The target was an HxlR family transcriptional regulator from Micrococcales: MTDRTSSRSDLPIEEAVGGACPSFVTAMDIIGRRWTGIIIEAIGRDCTGFAEISRFVGHIGDTMLAKRLRELETDGLVERTVVDTRPLRVRYTLTIAGLALLPILEDITSWGHAYGATENPTGTSDTHERDTRTTEEN

The starting binder was a nanobody: EVQLVESGGGLVQPGGSLTLSCAASGFTFSSYIMAWYRQAPGKKRELVAGITRGGNAAYMDSVKGRFTISRDNAKNSVYLQMNSLRAEDTAVYYCAAGLLGTGQGPYWGQGTLVTVSS

Backbone model:
């Protein structure tokens, strides 16, 4: 019972794909990436610069943020614009597709509040742990 | 209670113009992303235009250059200026408000009918 290679269920849910909509699978792959929802939220709240987005998200490394932003641009949810200033600046905004995703994410949040387990199960001091730590980032 | 009340719909000839308005109450309007959606008979509801609280706007491709979304935070209102209207713009137009991460919303109006017809 110690053979861990039996997790060779690497075969995807290919037979489920026989019944699964490819568009749904793709959407879940995009939405399910770590940090993606928070990055979209930051941009929707007008955090348009890399540093602004990094500060809003918190606890994300620059390499990971850059990767997620590139993925979101490739997926057509975020537009990257180079502003012709000195020095050059990069501005991130939501596309129409990115904006269209927001009410869906809000409904997921509402569902989670009504039916889902929270990440902080019933602790009397859960917010206290987070509140006592301040991140000093520019 | 949240209310979004659209107005300004009507019958207009192709090439004409129309301005939709949406008056909002019951929430902190200036913090929300506002949007216009439309639904034509037999079609799914689609996002036409959206505008962030800071004024960053995006449009569906077929309306770029013809439609302009704007907001007036002092009047708790969002507008859609529609120019160069085409028959395919015929739909019920809905005002919507969203703010991700609150679990409250999205909020929807009851809609206003726009008919573009000779």
């Amino acid at each position: 019972m110690t053979d861990r290679t039996s997790s060779r269920s690497d075969l995807p849910i290919e037979e489920a794909v026989g019944g699964a909509c490819p568009s749904f699978v793709t959407a879940m792959d995009i939405i399910g990436r770590r940090w993606t929802g928070i990055i979209i939220e930051a941009i929707g709240r007008d955090c348009t610069g890399f540093a602004e987005i990094s500060r809003f998200v918190g606890h994300i490394g620059d390499t990971m943020l850059a990767k997620r932003l590139r993925e979101l641009e490739t997926d057509g949810l975020v537009e990257r614009t180079v502003v012709d200033t000195r020095p050059l600046r990069v501005r991130y905004t939501l596309t129409i597709a990115g904006l269209a995703l927001l009410p869906i994410l809000e409904d997921i949040t509402s569902w989670g509040h009504a039916y889902g387990a929270t990440e902080n199960p019933t602790g009397t001091s859960d917010t206290h742990e987070r509140d006592t730590r301040t991140t000093e980032e520019n | 209670e949240v209310q979004l009340v659209e107005s300004g719909g009507g019958l207009v000839q192709p090439g004409g113009s129309l301005t939709l308005s949406c008056a909002a109450s019951g929430f902190t309007f200036s913090s929300y992303i506002m949007a216009w959606y439309r639904q034509a008979p037999g079609k799914k509801r689609e996002l036409v235009a959206g505008i962030t609280r800071g004024g960053n706007a995006a449009y569906m491709d077929s309306v770029k250059g013809r439609f302009t979304i704007s907001r007036d935070n002092a009047k708790n209102s969002v507008y859609l200026q529609m120019n160069s209207l085409r028959a395919e713009d015929t739909a019920v137009y809905y005002c919507a408000a969203g703010l991700l991460g609150t679990g409250q919303g999205p909020y929807w109006g009851q809609g206003t009918l726009v008919t573009v017809s000779s």

The site was largely helical. The nanobody's framework Leu47 lay against a hydrophobic patch of target Ile96, Leu99 and Ala100. Its CDR2 loop hydrogen-bonded to target Asp46 and Arg91, while CDR3 reached between target Glu41 and Arg45 on one side and Leu102, Pro103 and Glu106 on the other. Numbering runs sequentially along each chain, not by an antibody scheme. Every structure and binding outcome here was computed, not measured.

The first variant was L99E in CDR3, where the binder's Leu99 had rested against target Arg45 and made a backbone hydrogen bond to Glu106. Introduced into the starting design, it produced a predicted gain in binding and became the running best. The glutamate only grazed target Glu106. Next door, binder Leu100 settled against target Gly44 and Arg45 and left Leu105, while binder Ile33 loosened from target Gly44. The benefit may have come from reseating Leu100.

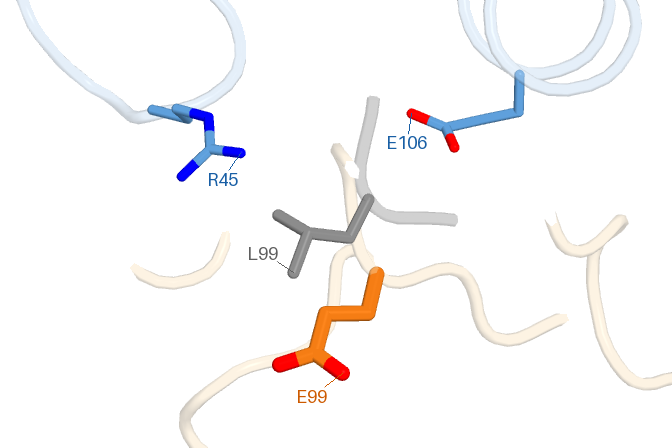
L99E beside target Arg45 and Glu106, with the old side chain in gray, the new one in orange and target residues in blue. These views use one predicted model apiece and draw its polar contacts as dashes; the discussion ignores those that don't recur across predictions.

G101R/T102G changed two CDR3 residues whose backbones hydrogen-bonded to target Glu106. The predicted outcome was a large loss of affinity. Neither new residue held a stable contact, and binder Leu100 came away from target Gly44 and Arg45. Removing one glycine and adding another may have reshaped the loop, though neither mutation could be blamed alone.

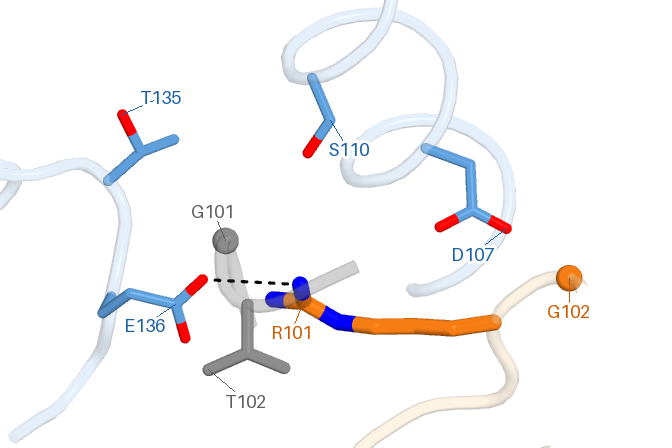
G101R/T102G in superimposed binders, with target Asp107, Ser110, Thr135 and Glu136.

A58S added a hydroxyl to a CDR2 alanine nestled against target Thr95 and Ile96. In terms of predicted binding, it was a step backward from the running best. Serine kept both contacts and added a hydrogen bond to the backbone of target Leu94, so the contacts did not explain the loss. An extra hydrogen bond need not help, since its partners must first give up their bonds to water.

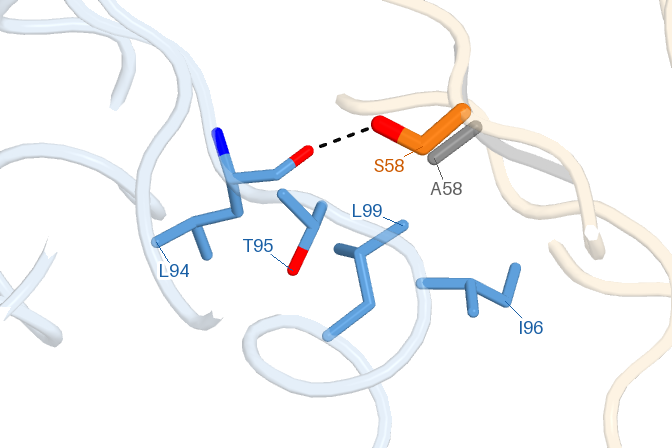
A58S with target Leu94, Thr95, Ile96 and Leu99.

G54H/A58L replaced the same alanine along with binder Gly54, whose backbone bonded to target Asp46. Per the model, the pair probably impaired recognition severely. The variant could not be placed reliably on the target, which left no new contacts to interpret. Both mutations added bulk to CDR2, making crowding one possibility.

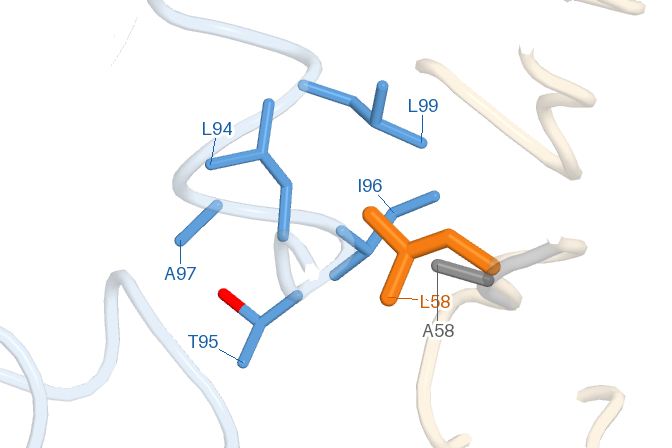
A58L from G54H/A58L in superimposed binders, with target Leu94, Thr95, Ile96, Ala97 and Leu99.

I33T altered a CDR1 isoleucine that lightly brushed target Gly44, Leu99 and Leu102. Introduced into the running best, it produced a large loss in predicted binding. Threonine brushed the same residues, but CDR3 shifted. Binder Leu100 traded its packing against target Gly44 and Arg45 for Leu105, and a backbone bond to target Glu106 passed from binder Thr102 to Gln104. In this design, the isoleucine may have helped hold CDR3 in place.

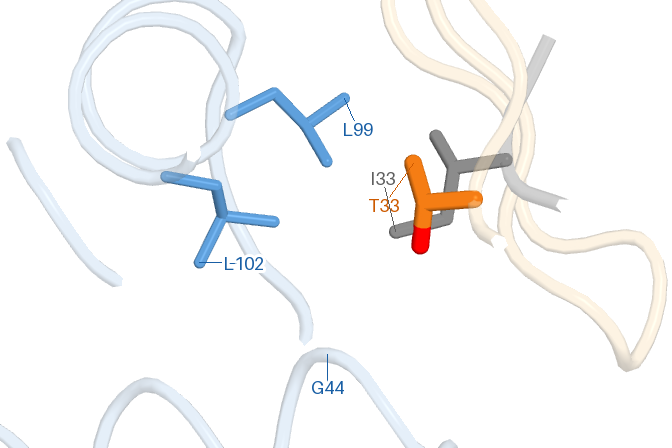
I33T with target Gly44, Leu99 and Leu102.

A58L next came alone, replacing the methyl group that met target Thr95 and Ile96. The prediction was a steep fall in affinity. Leucine lay against target Leu94 and Leu99 instead, and binder Asn56 lost its hold on target Arg91 and Thr93. New contacts elsewhere, including a salt bridge from binder Glu99 to target Arg45, did not compensate. The larger side chain probably pushed CDR2 out of position.

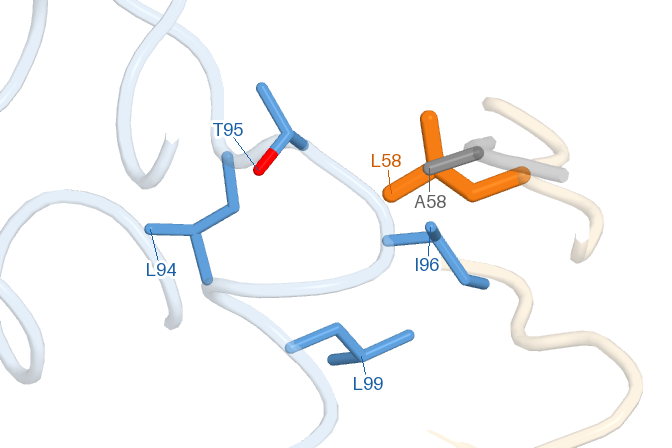
A58L with target Leu94, Thr95, Ile96 and Leu99.

G54K/P106M changed the CDR2 glycine bonded to target Asp46 and a CDR3 proline resting on target Pro103. For modelled binding, this was an improvement, and both mutations were carried forward. Lys54 kept the backbone bond and also leaned on target Asp46, a suitable neighbor for a positive side chain. Met106 reached both target Leu102 and Pro103. Binder Ile33 drew closer to the target as well, although Leu100 lost its packing against target Arg45. Either mutation could have supplied the gain.

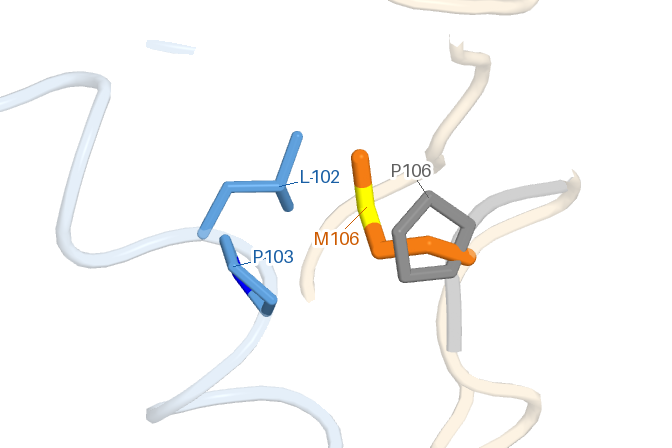
P106M with target Leu102 and Pro103.

Y59L/G98L involved two marginal contacts: CDR2 Tyr59 skimmed target Ile96, and CDR3 Gly98 skimmed target Leu102. Per the model, the pair probably enhanced recognition, and it became the running best. Leu59 stayed peripheral, whereas Leu98 lay across target Leu102, Pro103 and Glu106. Binder Leu100 gained packing against target Arg45 and Glu106 as binder Ile33 eased away. Filling the space beside the target helix is a plausible explanation, but G98L was never tested alone.

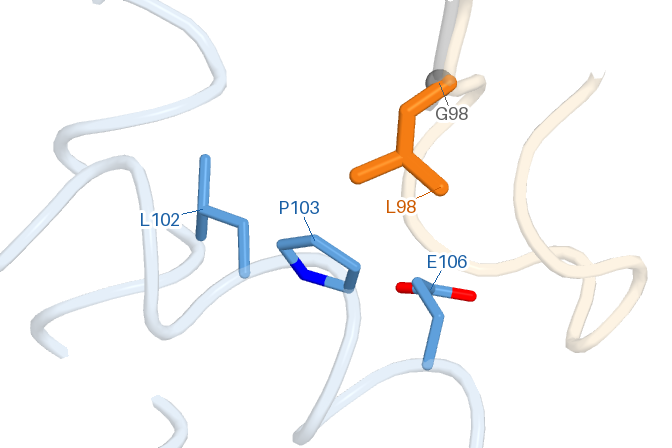
G98L with target Leu102, Pro103 and Glu106.

G50H/L100Y put rings at two positions. CDR2 Gly50 had been just within reach of target Ile96 and Leu99, while CDR3 Leu100 sat among target Glu41, Gly44, Arg45, Leu102 and Glu106. Added to the running best, the pair caused a large predicted loss in binding. No dependable bound arrangement emerged. Either ring might have been too large for the available space.

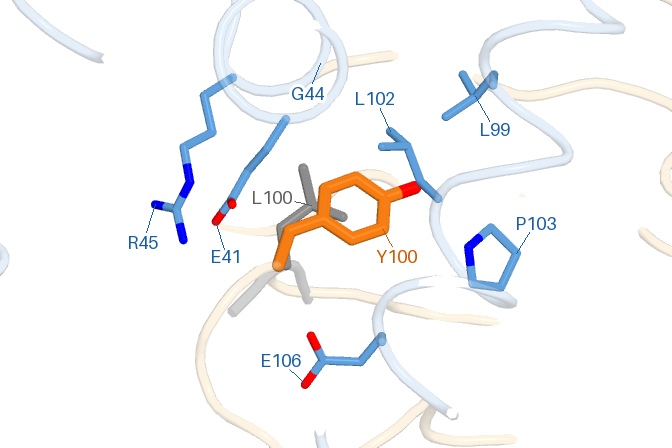
L100Y with target Glu41, Gly44, Arg45, Leu99, Leu102, Pro103 and Glu106.

R53K exchanged one positive residue for another in CDR2, where the arginine's backbone bonded to target Asp46. Predicted affinity was essentially unchanged, and the running best kept arginine. Lysine made the same bond, as might be expected of an interaction that does not use the side chain.

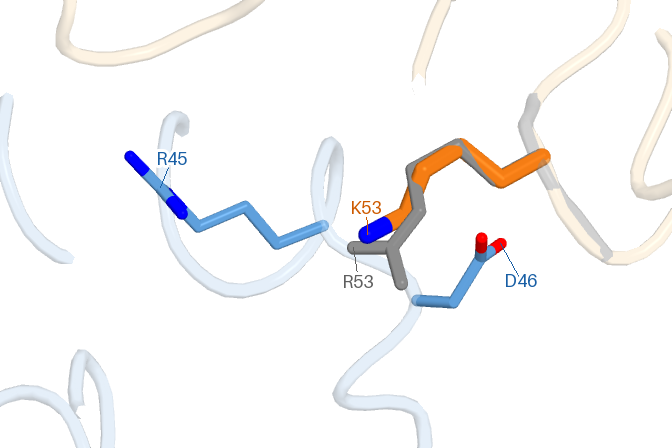
R53K with target Arg45 and Asp46.

S31I/N56T changed a CDR1 serine with no lasting target contact and a CDR2 asparagine that hydrogen-bonded to target Asp46 and Arg91 and touched Thr93. In terms of computed binding, it was neither a gain nor a loss, and it was not kept. Ile31 also stayed clear of the target. Thr56 retained target Arg91 and Thr93 but dropped Asp46, suggesting that this bond was dispensable while other CDR2 residues held the aspartate.

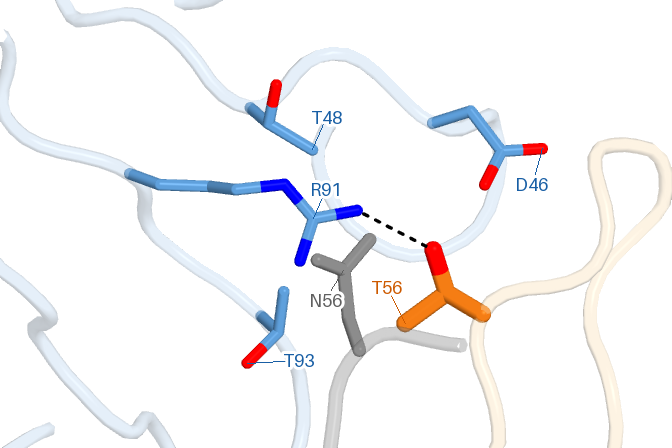
N56T with target Asp46, Thr48, Arg91 and Thr93.

G50K/G101R placed long, positive side chains at binder Gly50, near target Ile96 and Leu99, and binder Gly101, whose backbone bonded to target Glu106. The model indicated that recognition was probably badly impaired, and it gave no trustworthy placement of the binder. Both glycines may occupy spots with little room, where even a nearby acidic residue would not make an arginine welcome.

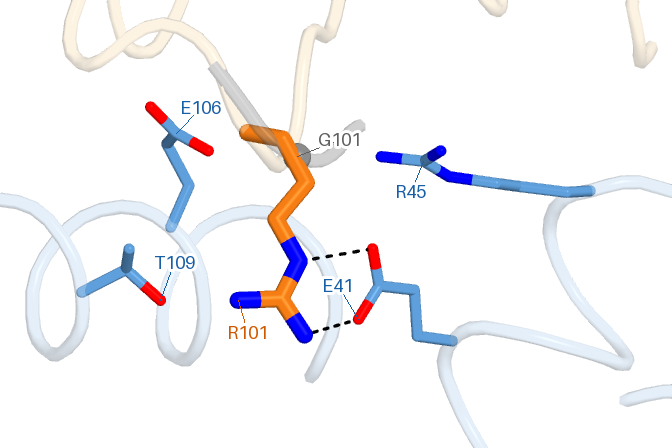
G101R with target Glu41, Arg45, Glu106 and Thr109.

I33T/L59V revisited binder Ile33, now in faint contact with target Gly44 and Leu102, and shortened binder Leu59 at the edge of target Ile96. Introduced into the running best, it produced no net change in predicted binding and was set aside. Both new residues stayed marginal, while binder Arg53 gained a salt bridge to target Asp46 and a bond to the backbone of Arg45. I33T had been very costly earlier. Perhaps CDR3, now carrying Leu98 and Met106, depended less on the isoleucine, though L59V clouded the comparison.

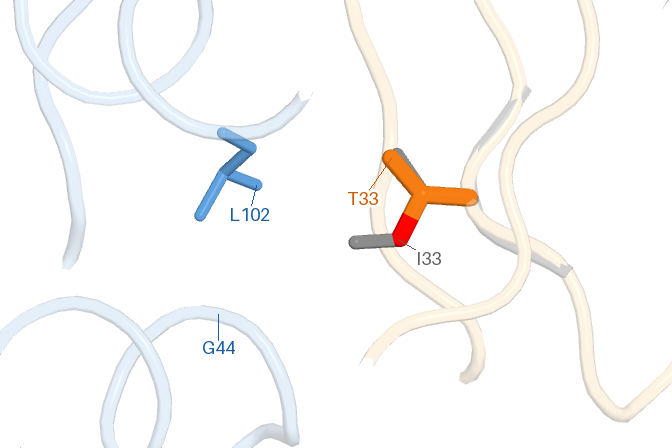
I33T with target Gly44 and Leu102.

G50I changed only the CDR2 glycine beside target Ile96 and Leu99. The predicted outcome was a large drop in affinity. Isoleucine made hydrophobic contact with target Leu99 and Pro103, but binder Leu47 lost target Leu99, and binder Asn56 lost its bonds to target Asp46 and Arg91. The side chain probably acted as a wedge, which would also fit the variants carrying histidine or lysine here.

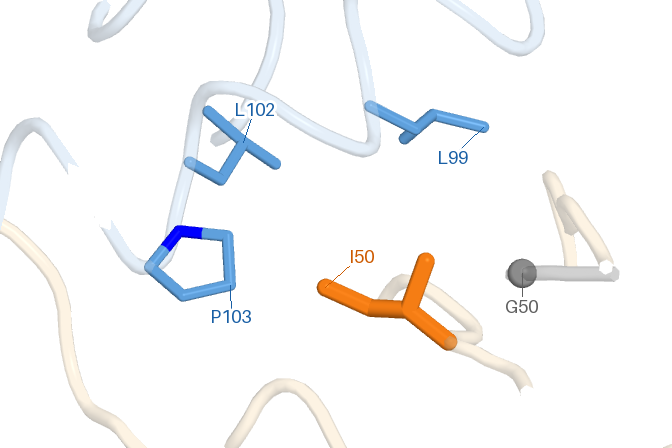
G50I with target Leu99, Leu102 and Pro103.

L98V/L100G trimmed two CDR3 leucines, the first lying on target Leu102, Pro103 and Glu106 and the second bridging from that helix to target Glu41, Gly44 and Arg45. In modelled binding, it fell behind the running best. Val98 no longer reached target Pro103, and Gly100 kept only the backbone bond to target Arg45. New hydrogen bonds from binder Gly101 and Thr102 apparently could not replace the lost packing.

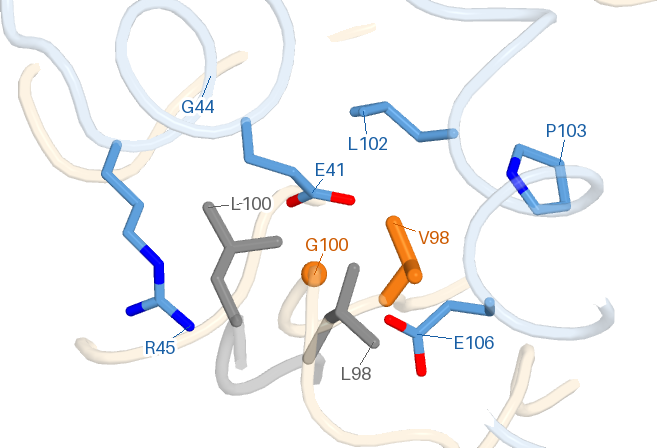
L98V/L100G with target Glu41, Gly44, Arg45, Leu102, Pro103 and Glu106.

L100K/T102K replaced that same bridging leucine and the binder threonine whose backbone bonded to target Glu106. Per the model, it probably weakened recognition. Lys100 formed salt bridges with target Glu41 and Glu106 but gave up Gly44, Arg45 and Leu102. Binder Lys102 preserved the backbone bond, while binder Arg53 lost its bond to target Asp46. Matching the charges around this pocket seemed to be worth less than filling it snugly.

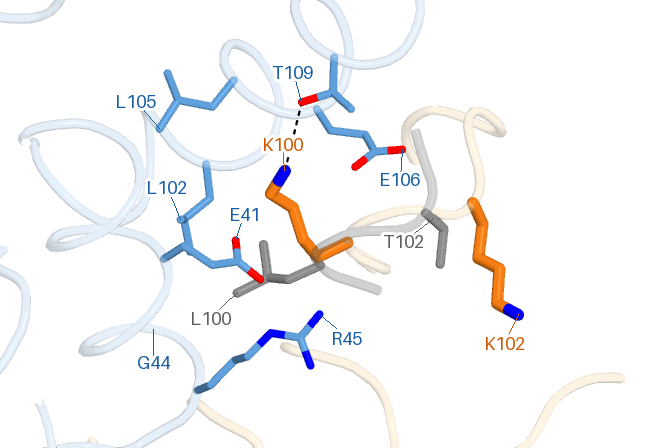
L100K/T102K with target Glu41, Gly44, Arg45, Leu102, Leu105, Glu106 and Thr109.

I33Y enlarged the CDR1 residue that grazed target Gly44 and Leu102. Placed in the running best, it left predicted binding about where it was and was not adopted. Tyrosine pressed against target Leu99 and Leu102, and binder Arg53 gained a salt bridge to target Asp46. There appeared to be room for a ring, but the contacts did not reveal why it brought no benefit.

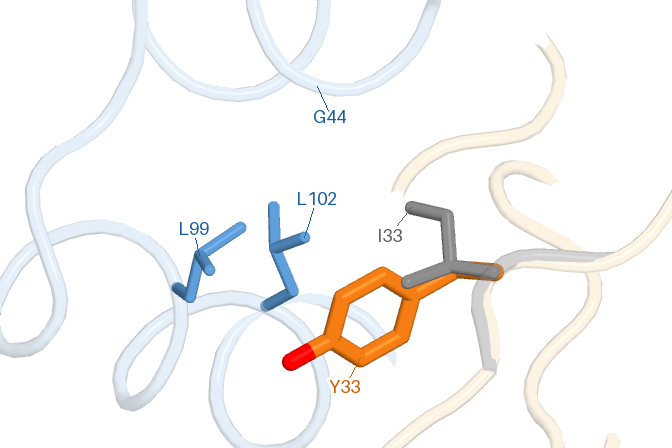
I33Y with target Gly44, Leu99 and Leu102.

K54Y/A58D changed the CDR2 lysine on target Asp46 and the alanine against target Thr95 and Ile96. The prediction was no appreciable change in affinity, so the running best stood. Tyr54 preserved the lysine's contacts, suggesting that a positive charge was not essential there. Asp58 kept the alanine's contacts and bonded to the backbone of target Ile96, while binder Arg53 gained links to target Arg45 and Asp46. Position 58 could therefore accept a polar residue, at least in this pairing.

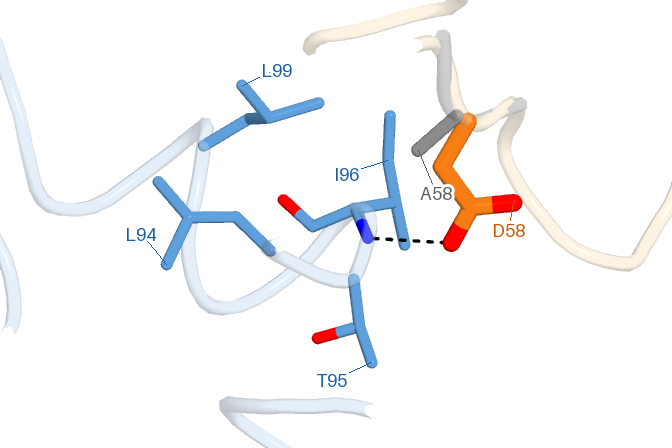
A58D with target Leu94, Thr95, Ile96 and Leu99.

The best design overall carried G54K/Y59L/G98L/L99E/P106M. It was predicted to bind far better than the starting nanobody, with a confidently modelled interface.

Its sequence was: EVQLVESGGGLVQPGGSLTLSCAASGFTFSSYIMAWYRQAPGKKRELVAGITRKGNAALMDSVKGRFTISRDNAKNSVYLQMNSLRAEDTAVYYCAALELGTGQGMYWGQGTLVTVSS

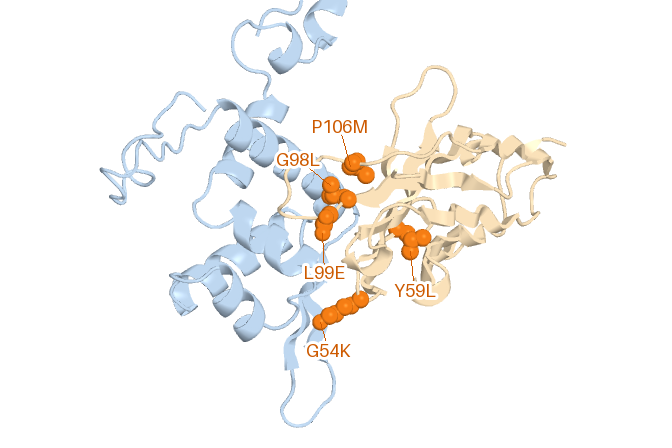
The final complex, with the target in pale blue, the binder in pale orange and the side chains that differ from the start as orange spheres.

The predictions favored a binder that covered the target's helical surface with medium-sized hydrophobic side chains. Binder Leu47 lay on target Ile96, Leu99 and Ala100, binder Leu98 and Met106 gathered around target Pro103, and binder Leu100 filled the pocket between target Glu41, Gly44, Arg45, Leu102 and Glu106. Two acidic residues were held largely by the binder's backbone: target Glu106 by Gly101, Thr102 and Gly103, and target Asp46 by positions 53 and 54, helped by the side chains of Thr52 and Asn56. A small polar residue at binder position 56 also engaged target Arg91 and Thr93.

On the binder, the predictions also favored keeping glycine at 50 and a compact residue at 58, where alanine was the safest choice and aspartate passed in one pairing, but serine and especially leucine did worse. Positions 31, 53, 54 and 59 appeared more forgiving, as did 33 once the later mutations were in place. The changes to avoid were added bulk at 50 and, on the evidence of paired mutations, replacing Leu100 or Gly101. New hydrogen bonds and salt bridges did not improve predicted binding when they came at the expense of that close fit.